The target was a rhodanese domain-containing protein from Acidobacteriota.

Target sequence: MSLIKSSTMCALLWITMVMTARSVLSQATSEAPKPPEFERITAEELKAKIARNEPVTILDVRSGDVYSRSDSKIRGAMFVRYRRLESRLAVPPLKDLPRSAEVVTYCSCPDEATSGRAAQVLLAAGFKRVRALKGGWLAWLDAGGQVEFKPRGQD

Starting nanobody, numbered sequentially along the chain: QVKLEESGGGLVQAGGSLRLSCAASGRTSSIILMGWFRQTPGKERELVAAINVADGSTHYADSVKGRFTISRDNAKSTVYLQMNSLKPEDTAVYYCAAITRYSTRRYWGPGTQVTVSS

In silico complex, binder last:
Amino acid sequence: MSLIKSSTMCALLWITMVMTARSVLSQATSEAPKPPEFERITAEELKAKIARNEPVTILDVRSGDVYSRSDSKIRGAMFVRYRRLESRLAVPPLKDLPRSAEVVTYCSCPDEATSGRAAQVLLAAGFKRVRALKGGWLAWLDAGGQVEFKPRGQD
Amino acid sequence: QVKLEESGGGLVQAGGSLRLSCAASGRTSSIILMGWFRQTPGKERELVAAINVADGSTHYADSVKGRFTISRDNAKSTVYLQMNSLKPEDTAVYYCAAITRYSTRRYWGPGTQVTVSS
């Protein structure tokens, strides 16, 4: 009588542990983590922030081929090849950039494909305020945004 | 599509002044950025000054801040570099450069020699 009751309680605890472990594993593997949603910023809003001297970090994530063929960039932008972004986050200067800093990514694509993916990488790395420039490089030019000559050898 | 032509170079004594001009012709309405570069023998071209066409904002190399002024006459599509308090170290070939909305390459003028005697 008491051995059967003790065996039954051990079996129930084992079943609940398996069920909870399976539920935890199922929740951990039931859905791959989806990339974070990212927001966009217009060229007009970014211009206004710069004109007010608001601190903003601008990342140029154009492909290496596009960047090397371009002689200009958004004023003050830092070039970070998209394919190197994750590894570049582990070294200065991006390693030292506070995760509370406002970051804007831009590329050449009018649909923000590469800059959107870059924004997702930054958000996943803990950056709190990341937006992709809507319409990219050409939208910046259309808005009359400030540009600068690209320094030689920054590729 | 855009052609640039510098003028105003020459020989000047240290402490003197010189004004360079860069006239743009062709599709000048497409120009978004203009500037001046300089090159000494054995060195790379370096940016001296730049001006954004849209809002007239400027940028200067640290070595020329307070001595050089870039300006633009929008009606003539001409950029100027006023060089004051010239030093022998300012001796170089000065190049005008422009970026257009439609080109990934910058346009260059042929350059003008500036020589500052000590």

Every structure and every effect on binding here was a computer prediction, not a measurement.

## Trial 1: Position 104

We began with Thr104→Pro in the nanobody's CDR3. The threonine hydrogen-bonded to the target's backbone at Arg69 and made a backbone-to-backbone bond with Asp71. The swap was predicted to be beneficial, and this design became the current lead. Proline kept only the Asp71 bond, but its ring may have held the loop in a suitable shape.

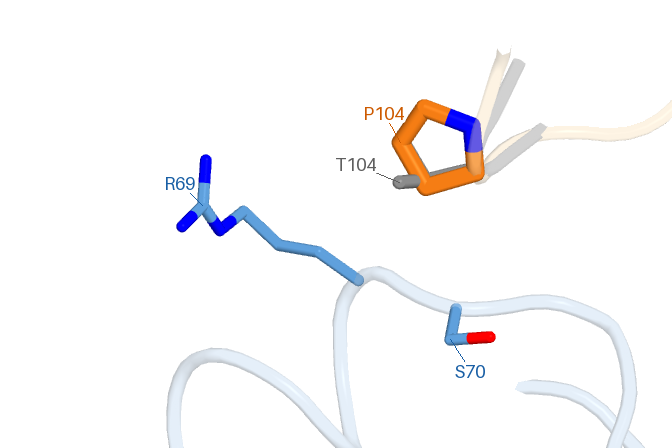
Thr104→Pro beside target Arg69 and Ser70, with the old side chain gray, the new one orange and target residues blue. Only one of the repeated predictions is pictured each time, with dashes for its possible hydrogen bonds; the discussion ignores those that don't recur across predictions.

## Trial 2: Positions 33 and 54

Next came Leu33→Ile/Ala54→Ser. Leu33, in CDR1, lay against target Val147, Glu148 and Phe149, while Ala54, in CDR2, touched target Gly144. Predicted affinity was much lower. Isoleucine reached the same three residues, and serine added a hydrogen bond to the Gly144 backbone, so the contacts did not explain the drop.

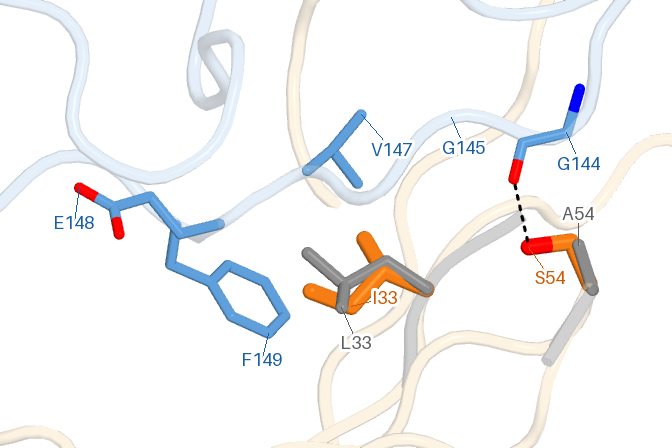
Leu33→Ile/Ala54→Ser with target Gly144, Val147, Glu148 and Phe149.

## Trial 3: Position 52

Asn52→Gln lengthened a CDR2 side chain that rested on target Gln146 and hydrogen-bonded to the Val147 backbone. The modelled interface deteriorated. Glutamine preserved both interactions, leaving the cause unclear.

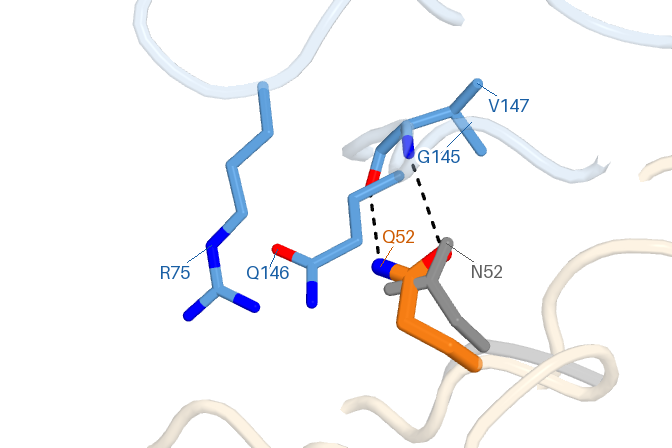
Asn52→Gln near target Arg75, Gln146 and Val147.

## Trial 4: Positions 33 and 59

Leu33→His/His59→Asn changed the leucine lying along target residues 147 to 149 and a CDR2 histidine that only grazed target Arg75. The pair was predicted to be strongly deleterious, and the nanobody could not be placed reliably. A polar ring may have suited the leucine's hydrophobic surroundings poorly, though either swap could have been responsible.

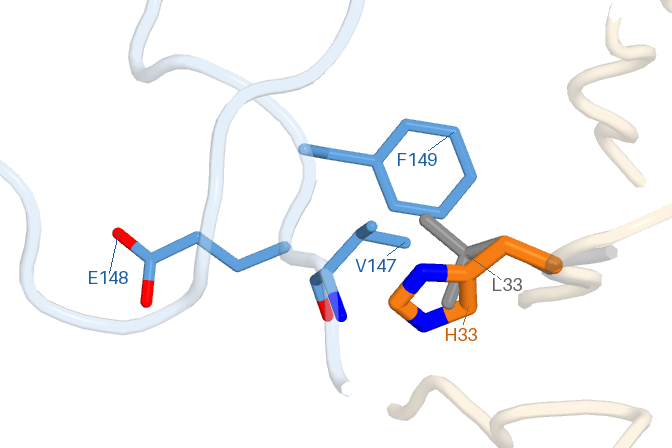
Leu33→His beside target Val147, Glu148 and Phe149.

## Trial 5: Positions 52 and 106

Asn52→Gln/Arg106→Ala revisited the asparagine at target Gln146 and Val147 and shortened a CDR3 residue. That arginine touched target Phe149 and Asp71, engaging the aspartate through a salt bridge and a hydrogen bond from its own backbone. The design was predicted to bind more tightly, and both swaps were carried forward.

Gln52 retained the asparagine's contacts. Ala106 kept the packing and backbone bond with Asp71 but gave up the salt bridge and Phe149. Elsewhere, binder Ala54 left target Gly144, and binder Arg101 left target Leu141. Since Asn52→Gln alone had been unfavorable, the gain pointed to Arg106→Ala, perhaps because a small residue let CDR3 settle more easily.

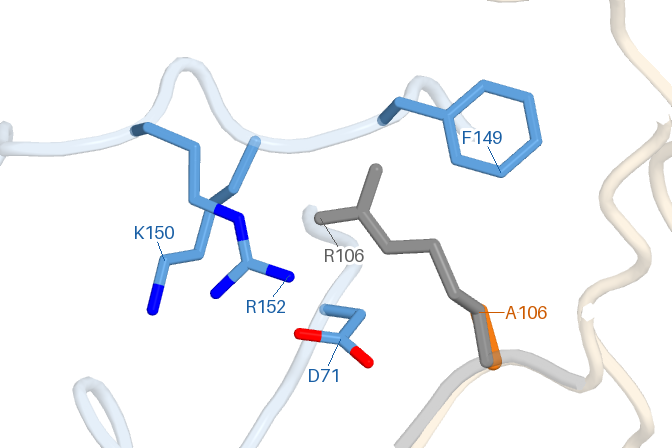
Arg106→Ala with target Asp71, Phe149, Lys150 and Arg152.

## Trial 6: Positions 52 and 57

Gln52→Trp/Ser57→His put two rings into CDR2. Both old residues contacted target Gln146, the serine by a hydrogen bond, and the glutamine also bonded to the target's Val147 backbone. Predicted affinity fell sharply. Tryptophan lay against target Gly144 and Gln146 without that backbone bond, while histidine bonded to target Arg75. Binder Pro104 also gained contacts with target Ser72 and Trp137, suggesting that the added bulk had shifted the nanobody.

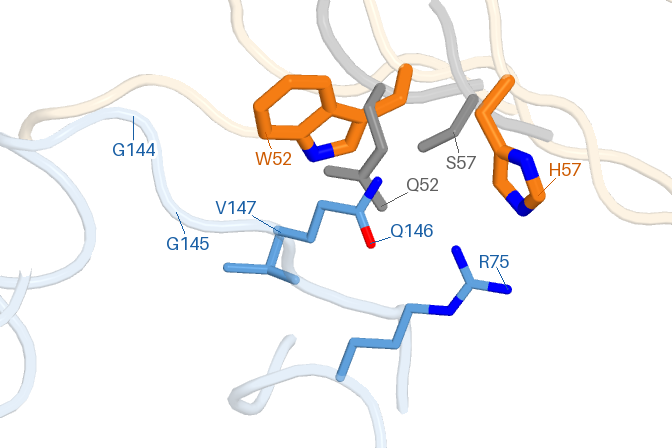
Gln52→Trp/Ser57→His among target Arg75, Gly144, Gln146 and Val147.

## Trial 7: Positions 32 and 57

In Ile32→Val/Ser57→Asn, the CDR1 isoleucine had sat against target Leu141 and Val147, and the serine had bonded to target Gln146. The modelled interface improved, making this the current lead.

Valine scarcely reached its two neighbors, but asparagine hydrogen-bonded to target Arg75 while leaning on Gln146. Binder Ala54 and Arg101 regained target Gly144 and Leu141, respectively. The amide may have helped by spanning two target loops, although neither swap was tested alone.

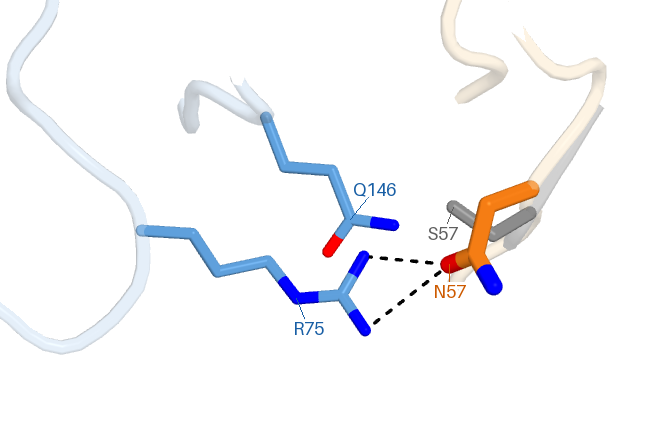
Ser57→Asn with target Arg75 and Gln146.

## Trial 8: Positions 35 and 104

Gly35→Asn/Pro104→Leu replaced a CDR1 glycine that just brushed target Phe149, and the proline that now touched target Ser70 and bonded to the Asp71 backbone. The design was predicted to bind more weakly. Leucine kept those contacts and added target Arg69. Phe149 met binder Asn35, Ala106 and Trp108 but lost Leu33, Leu47 and Ala50. The asparagine may have nudged the ring out of its hydrophobic seat, or the loop may have missed proline's stiffness.

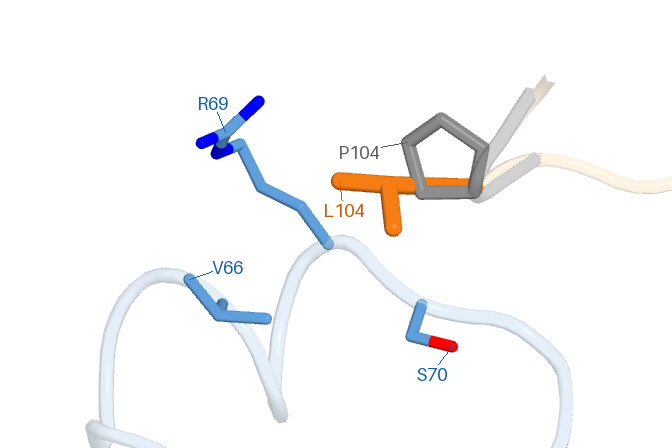
Pro104→Leu near target Val66, Arg69 and Ser70.

## Trial 9: Positions 33 and 101

Leu33→Tyr/Arg101→Leu altered the leucine on target residues 147 to 149 and a CDR3 arginine that touched target Leu141 and formed a salt bridge with Asp142. The modelled interface deteriorated badly, and no trustworthy binding arrangement emerged. Crowding by tyrosine and loss of the charge pair were both plausible causes.

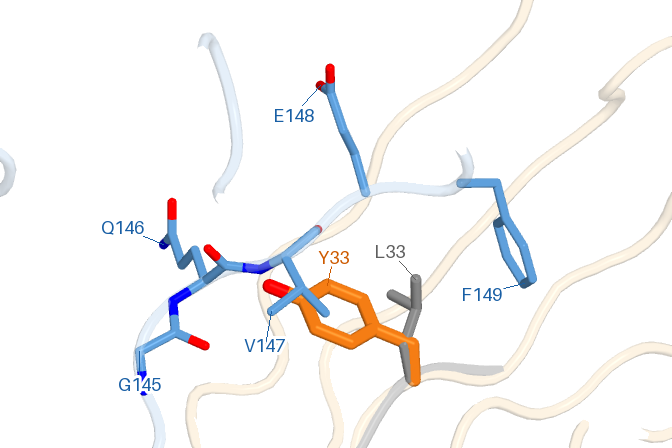
Leu33→Tyr, overlaid on the current lead's pose, beside target Val147, Glu148 and Phe149.

## Trial 10: Positions 57 and 99

Before Asn57→Ser/Ile99→Pro, the asparagine spanned target Arg75 and Gln146, and the CDR3 isoleucine nestled against target Asp71, Ser72 and Phe149. The swaps were predicted to be highly deleterious. Serine returned to bonding with Gln146, and proline lost Asp71. Binder Arg105 also lost its bonds to the target backbone at Ser68 and Arg69, and binder Arg101 its packing against target Asp142, hinting at a distorted CDR3.

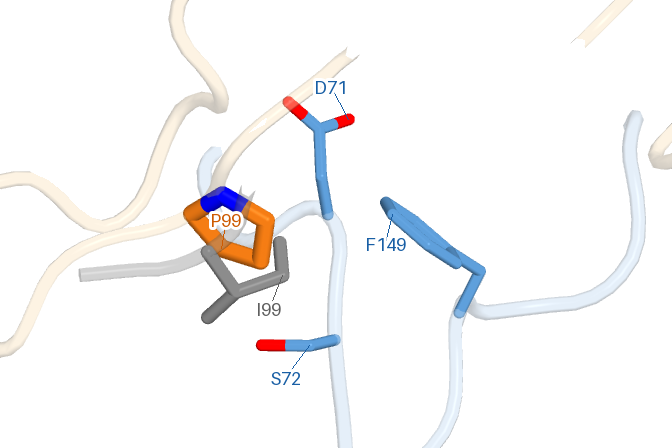
Ile99→Pro with target Asp71, Ser72 and Phe149.

## Trial 11: Position 104

Pro104→Ser changed only the proline beside target Ser70 and Asp71. Predicted affinity was far lower. Serine kept the existing contacts, added hydrogen bonds to target Ser70 and Ser72, and reached Trp137. Across the interface, however, binder Ala54 lost target Gly144, and binder Asn57 lost target Arg75 and Gln146. A more flexible CDR3 may have gained local contacts at CDR2's expense.

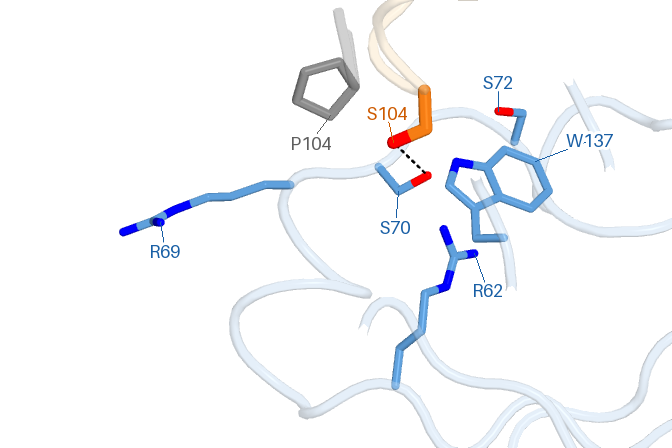
Pro104→Ser among target Arg69, Ser70, Ser72 and Trp137.

## Trial 12: Position 101

Arg101→Tyr exchanged the arginine that lay against target Leu141 and paired with Asp142. This nanobody was predicted to bind much more weakly. Tyrosine touched both residues and target Leu138 too, but made no salt bridge, and binder Arg105 lost its bond to target Ser68. Extra packing on this helix apparently could not replace the positive charge.

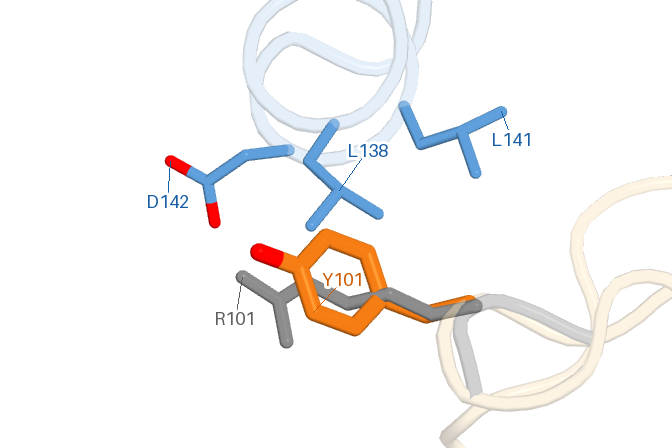
Arg101→Tyr beside target Leu138, Leu141 and Asp142.

## Trial 13: Positions 54 and 104

Ala54→Pro/Pro104→Val involved the alanine on target Gly144 and the proline at target Ser70 and Asp71. The modelled interface deteriorated greatly. All those contacts survived, and valine added target Arg69, so they offered no explanation. Moving proline's backbone constraint from one loop to another could have disturbed either.

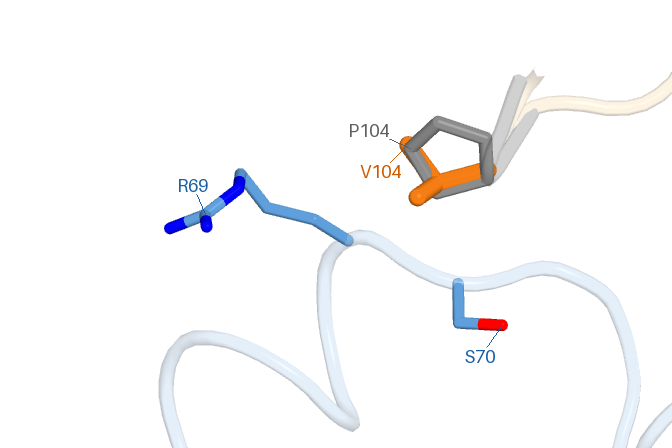
Pro104→Val near target Arg69 and Ser70.

## Trial 14: Position 33

Leu33→Phe tested, on its own, the residue facing target Val147, Glu148 and Phe149. The swap was predicted to be severely deleterious, leaving the nanobody's placement uncertain. Since phenylalanine is also hydrophobic, the site probably depended on leucine's size and shape, consistent with the earlier pairs containing isoleucine, histidine and tyrosine.

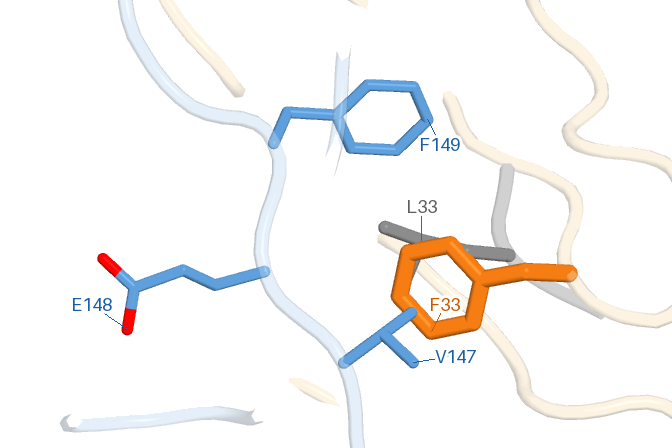
Leu33→Phe with target Val147, Glu148 and Phe149.

## Trial 15: Positions 99 and 105

Ile99→Leu/Arg105→Asn changed two CDR3 residues. The isoleucine touched target Asp71, Ser72 and Phe149. The arginine bonded to the target's Ser68 and Arg69 backbones and formed a salt bridge with Asp71, though it sat near the target's like-charged Arg152. Predicted affinity dropped steeply. Asparagine bonded only to Arg152, leucine lost Asp71, and binder Ala54 and Asn57 lost their contacts. Releasing the loop around Asp71 likely outweighed any relief from repulsion.

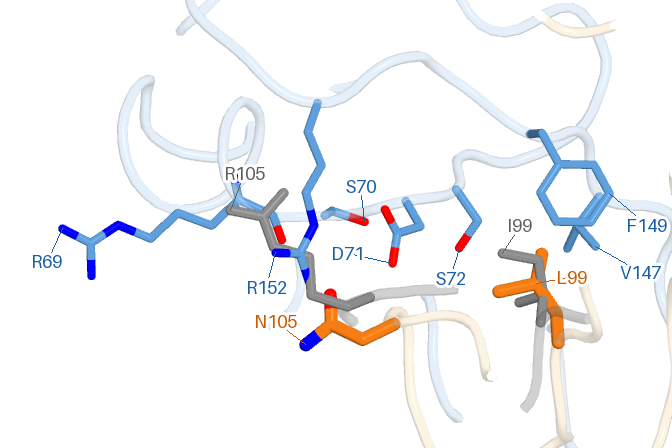
Ile99→Leu/Arg105→Asn among target Arg69, Asp71, Ser72, Phe149 and Arg152.

## Trial 16: Positions 52 and 106

Gln52→Gly/Ala106→Tyr replaced the glutamine at target Gln146 and Val147 and the alanine against target Asp71. Binding was predicted to be far weaker, with no dependable model of the complex. Glycine had no side chain to reach the target backbone, and tyrosine may have crowded position 106, but their effects could not be separated.

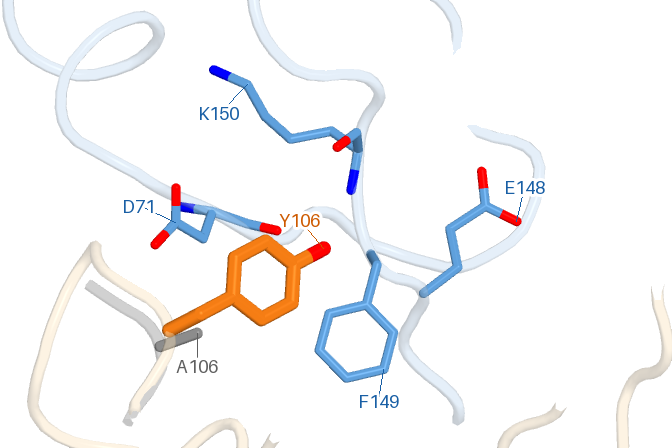
Ala106→Tyr, overlaid on the current lead's pose, near target Asp71, Phe149 and Lys150.

## What the predictions favored

The best design came from trial 7 and carried Ile32→Val/Asn52→Gln/Ser57→Asn/Thr104→Pro/Arg106→Ala. Its interface was confidently modelled, and its predicted affinity was much higher than that of the starting nanobody.

Final sequence: QVKLEESGGGLVQAGGSLRLSCAASGRTSSIVLMGWFRQTPGKERELVAAIQVADGNTHYADSVKGRFTISRDNAKSTVYLQMNSLKPEDTAVYYCAAITRYSPRAYWGPGTQVTVSS

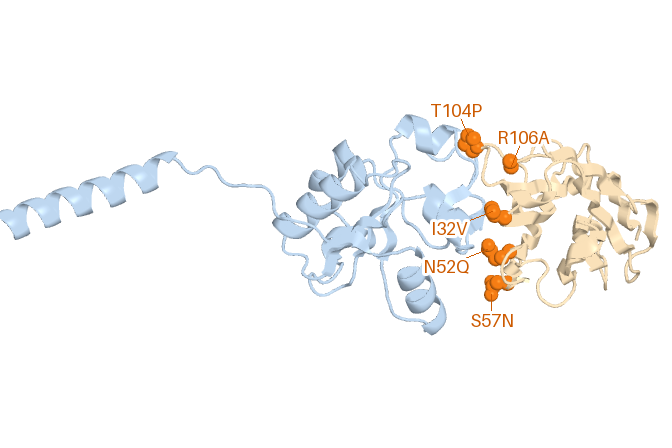
The final complex, with the target pale blue, the binder pale orange and side chains that differ from the start as orange spheres.

The predictions favored a hydrophobic seat for target Phe149, built from binder Leu33, Ala50, Ala97 and Ile99 with framework residues Phe37 and Leu47. In CDR2, they favored an amide at 52 to reach the target's Val147 backbone, alongside Asp55 and Asn57 bonding to target Gln146 and Arg75, respectively. In CDR3, they favored arginine at 101 for target Asp142, a rigid proline at 104 and a small residue at 106. Arginine at 105 for target Asp71 also seemed worth keeping, although it was changed only in a pair.

The predictions argued against an aromatic ring at binder position 33, removing the charge at 101 and replacing proline at 104. Less directly, they disfavored tryptophan or glycine at 52 and changes to Ile99. Extra contacts at one position were no guarantee of tighter predicted binding, particularly when another loop lost its hold.